A phenylalanine, the only one in its chain, sat in a loop at the site studied here. It belonged to the target, UPF0125 protein A3F41_02330 from Pseudomonadota, and the binder was a nanobody of 117 residues. All structures and binding outcomes were computed, and none was measured.

Target sequence: MISVTVAYATRDKQVEIPVSIAKNATVALAIRRSGILALFPEIELATATVGIYGRRVVLDDALTTGDRVEIYRPLSVDPKRARVLRAGRTRAKTSPKPGDDHPTRVV

Starting binder: QLQLVESGGGLVQAGGSLRLSCTASGSIYAVGWFRQGPGKEREFVASIAWSDGSTYYVDSVKGRFTISRDNAKNTLYLQMNSLKSEDTAVYYCAALSGGGRRVKLHWGKGTRVTVSS

Backbone model:
Amino acid sequence: MISVTVAYATRDKQVEIPVSIAKNATVALAIRRSGILALFPEIELATATVGIYGRRVVLDDALTTGDRVEIYRPLSVDPKRARVLRAGRTRAKTSPKPGDDHPTRVV
Amino acid sequence: QLQLVESGGGLVQAGGSLRLSCTASGSIYAVGWFRQGPGKEREFVASIAWSDGSTYYVDSVKGRFTISRDNAKNTLYLQMNSLKSEDTAVYYCAALSGGGRRVKLHWGKGTRVTVSS
Repeated sequence: MISVTVAYATRDKQVEIPVSIAKNATVALAIRRSGILALFPEIELATATVGIYGRRVVLDDALTTGDRVEIYRPLSVDPKRARVLRAGRTRAKTSPKPGDDHPTRVV
Repeated sequence: QLQLVESGGGLVQAGGSLRLSCTASGSIYAVGWFRQGPGKEREFVASIAWSDGSTYYVDSVKGRFTISRDNAKNTLYLQMNSLKSEDTAVYYCAALSGGGRRVKLHWGKGTRVTVSS
């Protein structure tokens, strides 16, 4: 068994959760075993940026005792909001800008 | 230091009900229930955000378990209905403290739930 810490920061809290796991465990397993994904549902593990002591790592990386696994807050706090913003650039903007009165599409 | 005291565990027949309680000694930011069955690792069961009451459940307990809180008593509850033998475990209350900027997850000592068939 090894001892690691899973850390995550919200707007107003910095959270650290100690985890005891098998010595061949991955970063992903440590995060899942910590329970942090359930406490902070905004974390989408498949797309999350994670690091150890400021060094970016991947979910399949191995751990050593004393590692501090850091989950970085998403660039957007709401994946639906981030998707809406990108869809808004594509779909909500289609009516007033590209298709209104431009006859240049005649080739 | 945040302290958590669980109660309400016991022996119950399959199909029965129990209500677990967890009383906290201080401010709580987020709180949940975890469990560890025989020969298994500790797993998440349910959580409730202290600020807005949002709840989350592991799929295996949805529709049977209900997490709730009483802010005046600083107490978290887990109502467990339609219990199955697979629910046999030591149940742990876990909470993040609400007082400081840097917080850790605090654990209770656990309360044993045994579901007999």

Residues were numbered sequentially along each chain, without an antibody scheme. Each design was made from the current lead, the best binder so far, and compared with it.

## Design 1: position 56

Once leucine was adopted in place of Tyr56, the binder was predicted to bind about as before. Neither version had a reliable placement on the target, so the contacts offered no explanation.

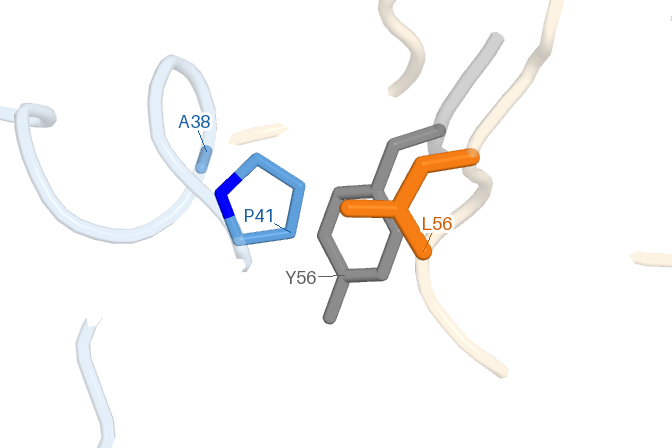
Leucine in place of Tyr56 near target Ala38 and Pro41, with the old side chain gray, the new one orange and target residues blue. Dashes in these pictures mark polar contacts in a single prediction; the discussion ignores those that don't recur across predictions.

## Design 2: position 102

Edited to carry isoleucine in place of Arg102, the binder was expected to bind about as strongly. Trading a positive charge for a hydrophobic branch left its position unresolved.

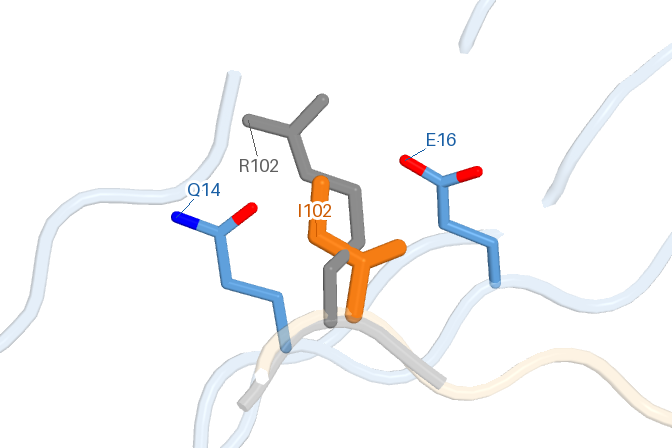
Isoleucine in place of Arg102, with target Gln14 and Glu16.

## Design 3: positions 29, 31 and 100

For lysine in place of Tyr29, methionine in place of Val31 and aspartate in place of Gly100, the prediction was worse binding. With no trustworthy model of the complex, no single change could be blamed.

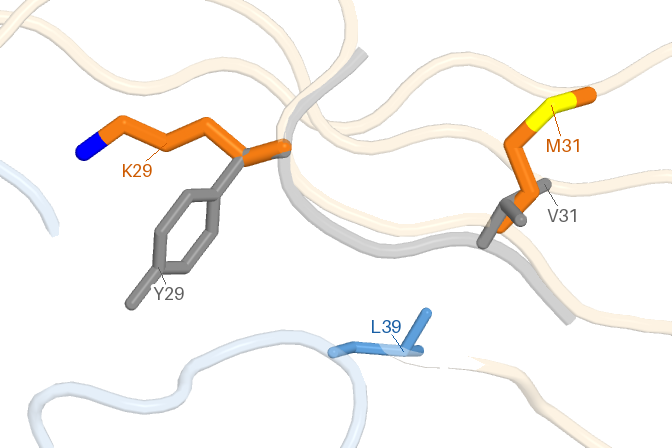
Lysine in place of Tyr29 and methionine in place of Val31, with target Leu39 and the old binder laid onto the new pose.

## Design 4: positions 29, 98 and 105

Bearing lysine in place of Tyr29, serine in place of Gly98 and valine in place of Leu105, the binder was predicted to bind less strongly. Lys29 had now appeared in both weaker designs, but accompanying changes and uncertain placement left it only a suspect.

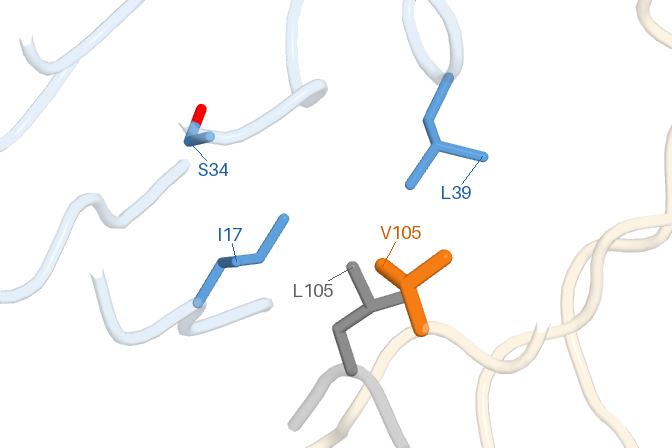
Valine in place of Leu105, with target Ile17, Ser34 and Leu39.

## Design 5: position 96

When lysine was introduced in place of Leu96, the computed verdict was impaired binding. The position may have preferred a hydrophobic side chain to a charge, although no dependable contacts were available to show why.

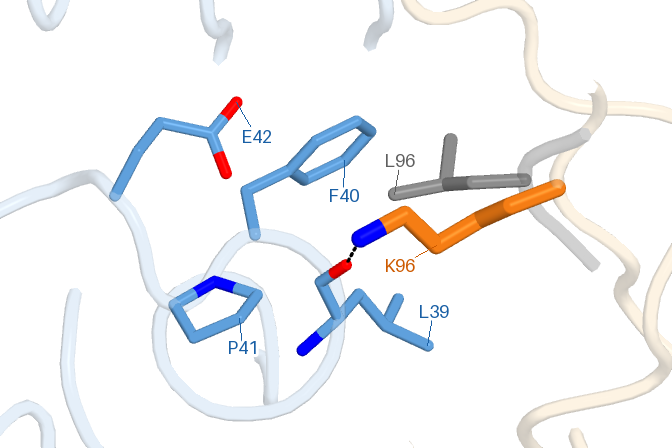
Lysine in place of Leu96, with target Leu39 through Glu42 and the old binder overlaid on the new pose.

## Design 6: positions 102 and 104

Once threonine stood in place of Arg102 and arginine in place of Lys104, modelled binding stayed about the same. The pair removed one positive charge without settling where the binder sat.

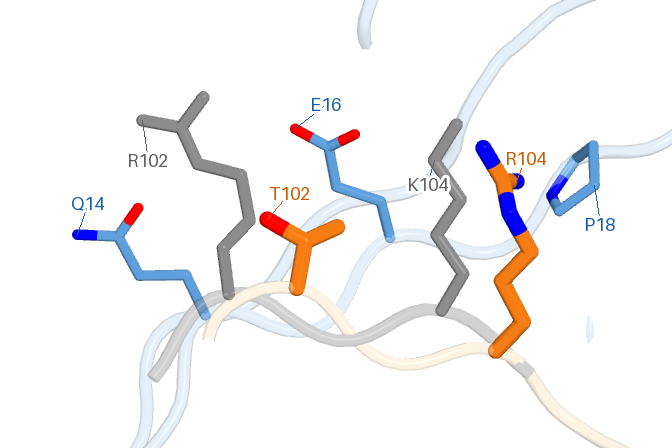
Threonine in place of Arg102 and arginine in place of Lys104, with target Gln14, Glu16 and Pro18.

## Design 7: positions 100 and 102

Given asparagine in place of Gly100 and glutamate in place of Arg102, the binder was expected to bind less strongly. Lost flexibility or reversed charge could have been responsible, but the complex was too uncertain to tell. The starting binder remained the current lead.

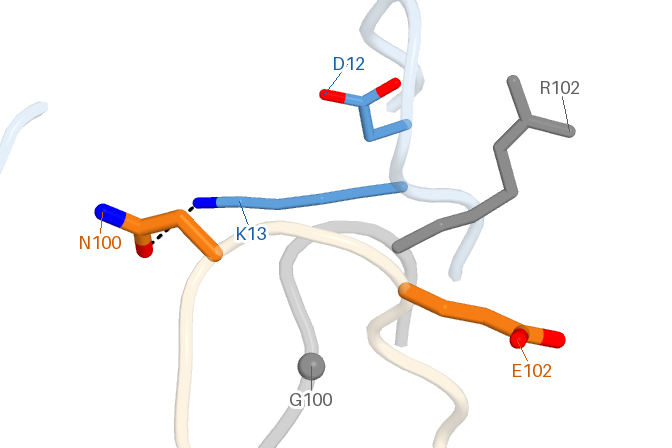
Asparagine in place of Gly100 and glutamate in place of Arg102, with target Asp12 and Lys13 and the old binder overlaid on the new pose.

## Design 8: position 99

With proline in place of Gly99, the upshot was better predicted binding, and this design became the current lead. The binder now had a credible placement, yet Pro99 made no consistent contact with the target. Proline restricts the backbone, so it may have helped by shaping the binder's third binding loop, CDR3.

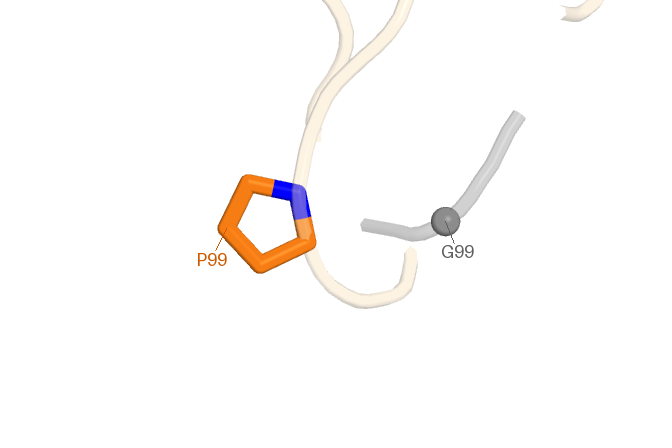
Proline in place of Gly99, with the old binder overlaid on the new pose and no target residue close enough to draw.

## Design 9: positions 30 and 104

Bearing isoleucine in place of Ala30 and arginine in place of Lys104, the binder was modelled as binding more strongly, and both changes were kept. Ile30 rested against target Phe40, whereas alanine had lacked a regular partner. Arg104 only grazed target Glu16, as lysine had, and also brushed Pro18. Binder Glu41 gained a salt bridge to target Arg33. Covering the aromatic ring plausibly helped, though neither change was tested alone.

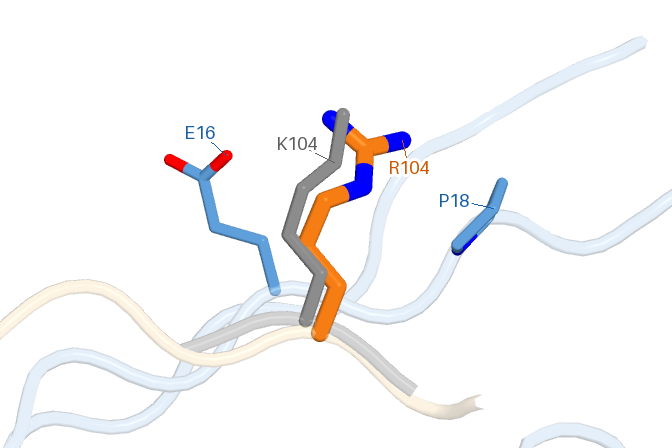
Arginine in place of Lys104, with target Glu16 and Pro18.

## Design 10: positions 56, 101 and 102

With proline in place of Tyr56, leucine in place of Arg101 and threonine in place of Arg102, the predicted verdict was severe impairment. In the current lead, Tyr56 lay against target Pro41, Arg101 hydrogen-bonded to the backbone of target Arg11, Asp12 and Gln14, and Arg102 formed a salt bridge with target Glu16. Disturbing all three perhaps explained why the binder could no longer be placed reliably.

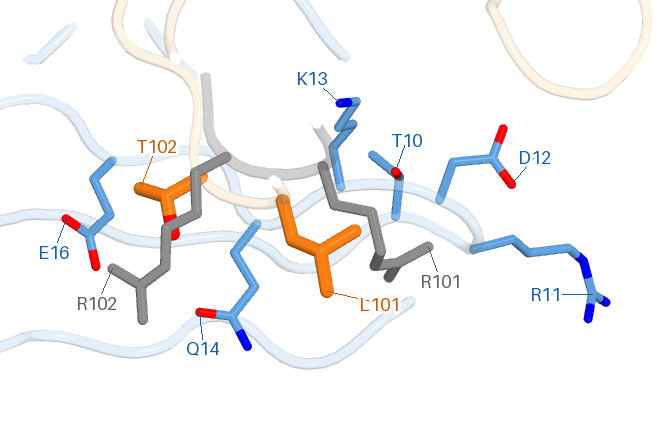
Leucine in place of Arg101 and threonine in place of Arg102, with target Thr10 through Gln14 and Glu16.

## Design 11: positions 49, 54 and 102

Once it had tyrosine in place of Ala49, arginine in place of Ser54 and threonine in place of Arg102, the binder was predicted to bind more tightly. All three were carried forward. Tyr49 newly skimmed target Leu39 through Glu42, while position 54 still lacked a steady contact. Thr102 leaned on target Glu16 without the old salt bridge, but binder Arg104 now nestled against that glutamate, and binder Phe34 met target Ala38. The gain may have come from this wider adjustment.

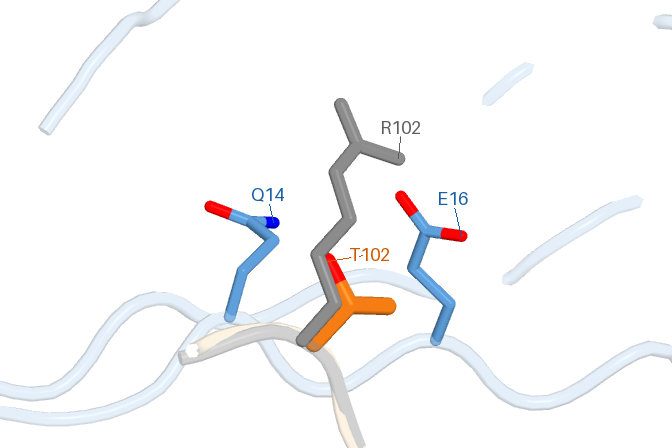
Threonine in place of Arg102, with target Gln14 and Glu16.

## Design 12: position 96

Edited to carry tyrosine in place of Leu96, the binder was expected to bind far less strongly. Leucine had fitted against target Val15, Leu39 and Phe40. Tyrosine gained a hydrogen bond to the backbone of target Glu16 but gave up Leu39, and binder Arg104 lost its salt bridge to Glu16. The larger ring apparently fitted this hydrophobic patch poorly.

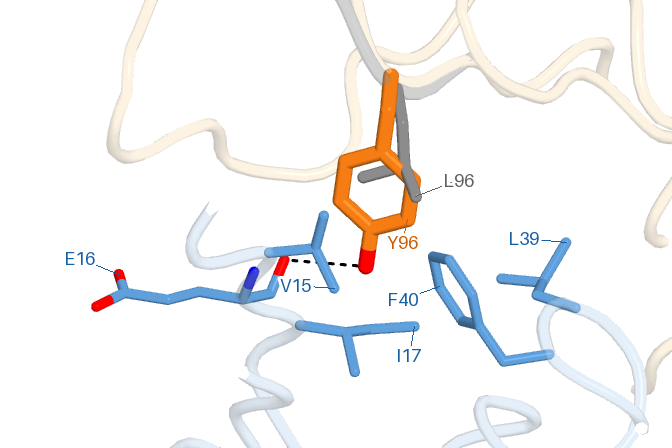
Tyrosine in place of Leu96, with target Val15, Glu16, Leu39 and Phe40 and the old binder overlaid on the new pose.

## Design 13: positions 30, 103 and 105

For valine in place of Ile30, histidine in place of Val103 and tryptophan in place of Leu105, the prediction was far worse binding. Ile30 had touched target Phe40, Val103 target Lys13 and Val15, and Leu105 target Ile17 and Leu39. No convincing placement survived, possibly because these aliphatic contacts depended on size and shape.

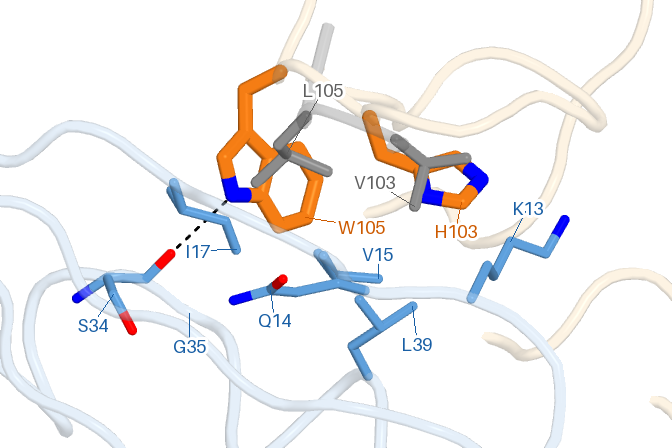
Histidine in place of Val103 and tryptophan in place of Leu105, with target residues including Lys13, Val15, Ile17 and Leu39.

## Design 14: position 103

Bearing serine in place of Val103, the binder was predicted to bind much less strongly. Serine kept the backbone hydrogen bonds to target Gln14 and Glu16, but exchanged valine's packing against Lys13 and Val15 for a hydrogen bond to Lys13. Among other shifts, binder Tyr29 lost its hydrogen bond to target Thr10. New polar contacts seemed a poor substitute for hydrophobic cover.

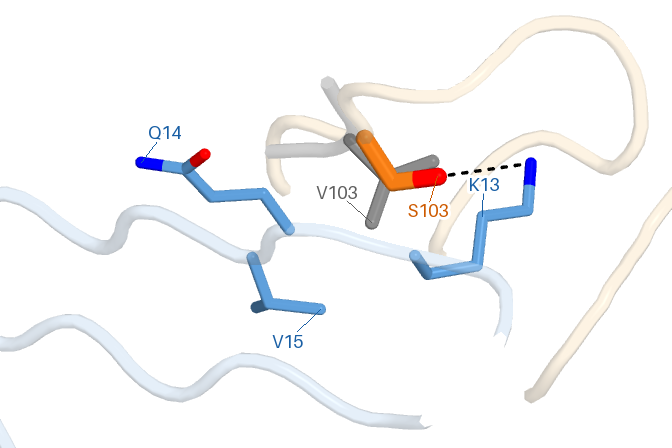
Serine in place of Val103, with target Lys13, Gln14 and Val15.

## Design 15: position 96

When tryptophan was introduced in place of Leu96, the computed verdict was a large loss of binding. Tryptophan retained target Val15 and Leu39 and reached Ile17, but left Phe40. Binder Phe34 also came away from target Ala38 and Leu39, suggesting that the extra bulk disturbed neighbouring contacts.

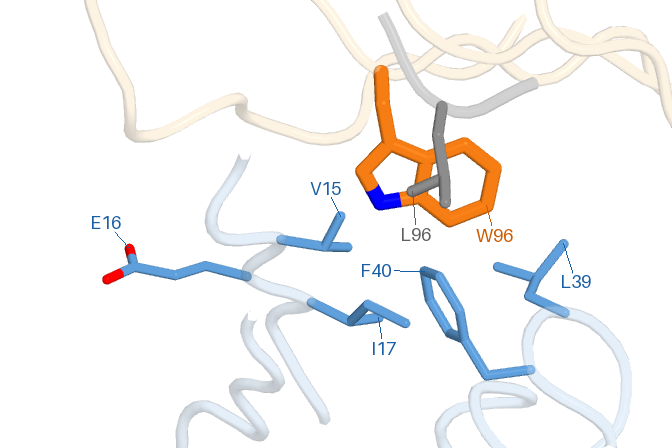
Tryptophan in place of Leu96, with target Val15 through Ile17, Leu39 and Phe40.

## Design 16: positions 29, 101 and 105

Once lysine stood in place of Tyr29, leucine in place of Arg101 and asparagine in place of Leu105, modelled binding was far looser. Tyr29 had hydrogen-bonded to target Thr10 and lain against Lys13 and Phe40, Arg101 had bonded to the target backbone, and Leu105 had covered target Ile17 and Leu39. The new complex was unresolved. A positive charge near target Lys13 and a polar group on hydrophobic surface were both plausible costs.

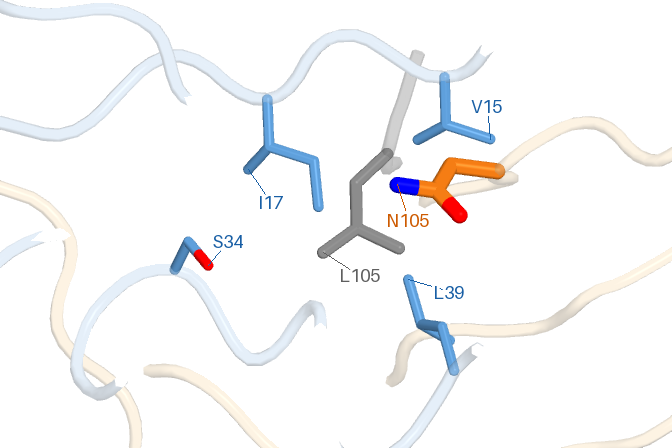
Asparagine in place of Leu105, with target Val15, Ile17, Ser34 and Leu39.

## Design 17: positions 101, 102 and 103

Given proline in place of Arg101, arginine in place of Thr102 and alanine in place of Val103, the binder was expected to bind far less strongly. Positions 101 and 103 both lost backbone hydrogen bonds to target Gln14, and alanine lacked valine's packing. Arg102 formed a salt bridge to target Glu16 while binder Arg104 lost its own. Proline has no amide hydrogen to donate, which may have helped undo the backbone pairing.

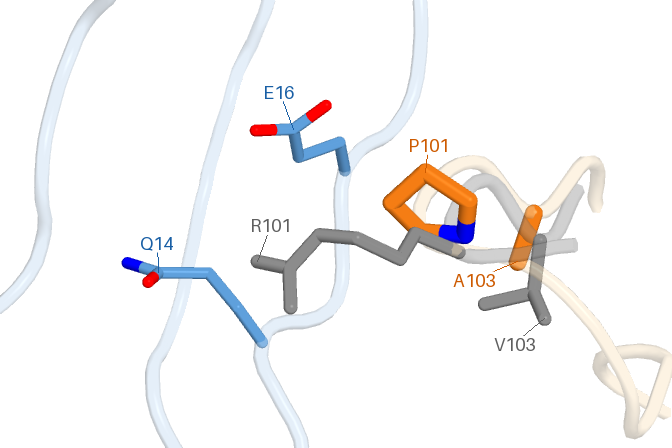
Proline in place of Arg101 and alanine in place of Val103, with target Gln14 and Glu16 and the old binder overlaid on the new pose.

## Design 18: positions 31, 56 and 97

With methionine in place of Val31, threonine in place of Tyr56 and glycine in place of Ser97, the upshot was better predicted binding, and this design became the current lead. None of the new residues touched the target consistently. Position 56 gave up target Pro41, and binder Leu105 left target Leu39, so the contacts did not explain the gain.

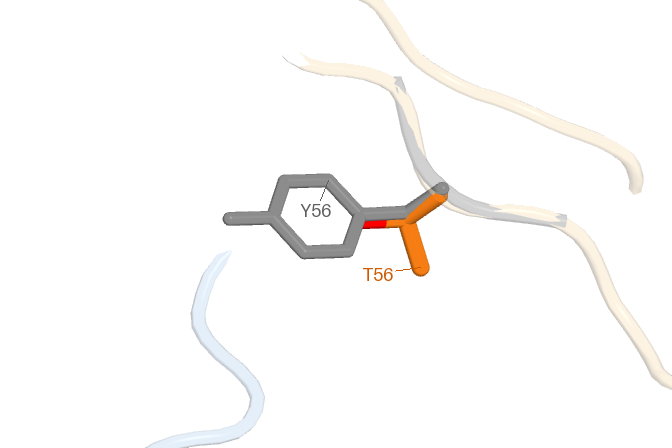
Threonine in place of Tyr56, with the old binder overlaid on the new pose and no target residue close enough to draw.

## What the predictions favored

Design 18 was the best overall, predicted to bind far better than the start, with moderate confidence in its interface. It carried Ile30, Met31, Tyr49, Arg54, Thr56, Gly97, Pro99, Thr102 and Arg104.

Final binder: QLQLVESGGGLVQAGGSLRLSCTASGSIYIMGWFRQGPGKEREFVASIYWSDGRTTYVDSVKGRFTISRDNAKNTLYLQMNSLKSEDTAVYYCAALGGPGRTVRLHWGKGTRVTVSS

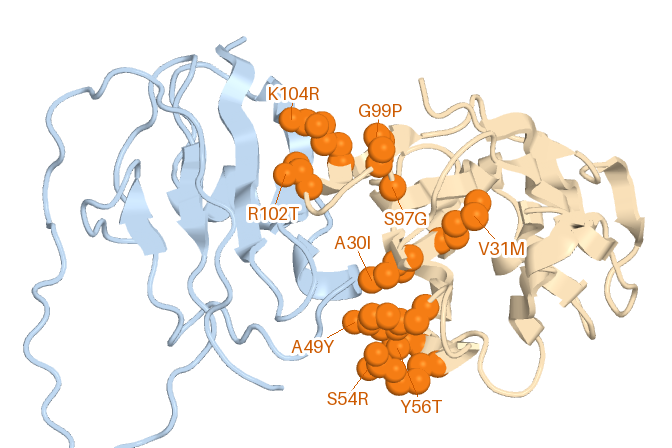
The whole final complex, with the target pale blue, the binder pale orange and side chains that differ from the start as orange spheres.

The predictions favored a CDR3 that paired with a target strand, using the backbone of binder residues 101, 103 and 105 to hydrogen-bond with target Gln14 and Glu16. Proline at binder position 99 probably supported that shape. Arginine at 104 supplied a salt bridge to target Glu16, and alongside it threonine sufficed at 102.

They also favored moderately sized aliphatic side chains on the binder: Leu96 against target Val15, Leu39 and Phe40, Val103 against target Lys13 and Val15, Leu105 against target Ile17, and Ile30 against target Phe40. Aromatic residues completed the interface, with binder Tyr29 meeting target Thr10, Lys13 and Phe40, and binder Phe34 and Phe44 meeting target Leu39 and Ala38 respectively.

The clearest changes to avoid, each tested alone, were a large ring or lysine at 96 and serine at 103, even where the replacement added a hydrogen bond. Replacing Tyr29, Arg101 or Leu105 also accompanied weaker predicted binding every time, though always together with other changes.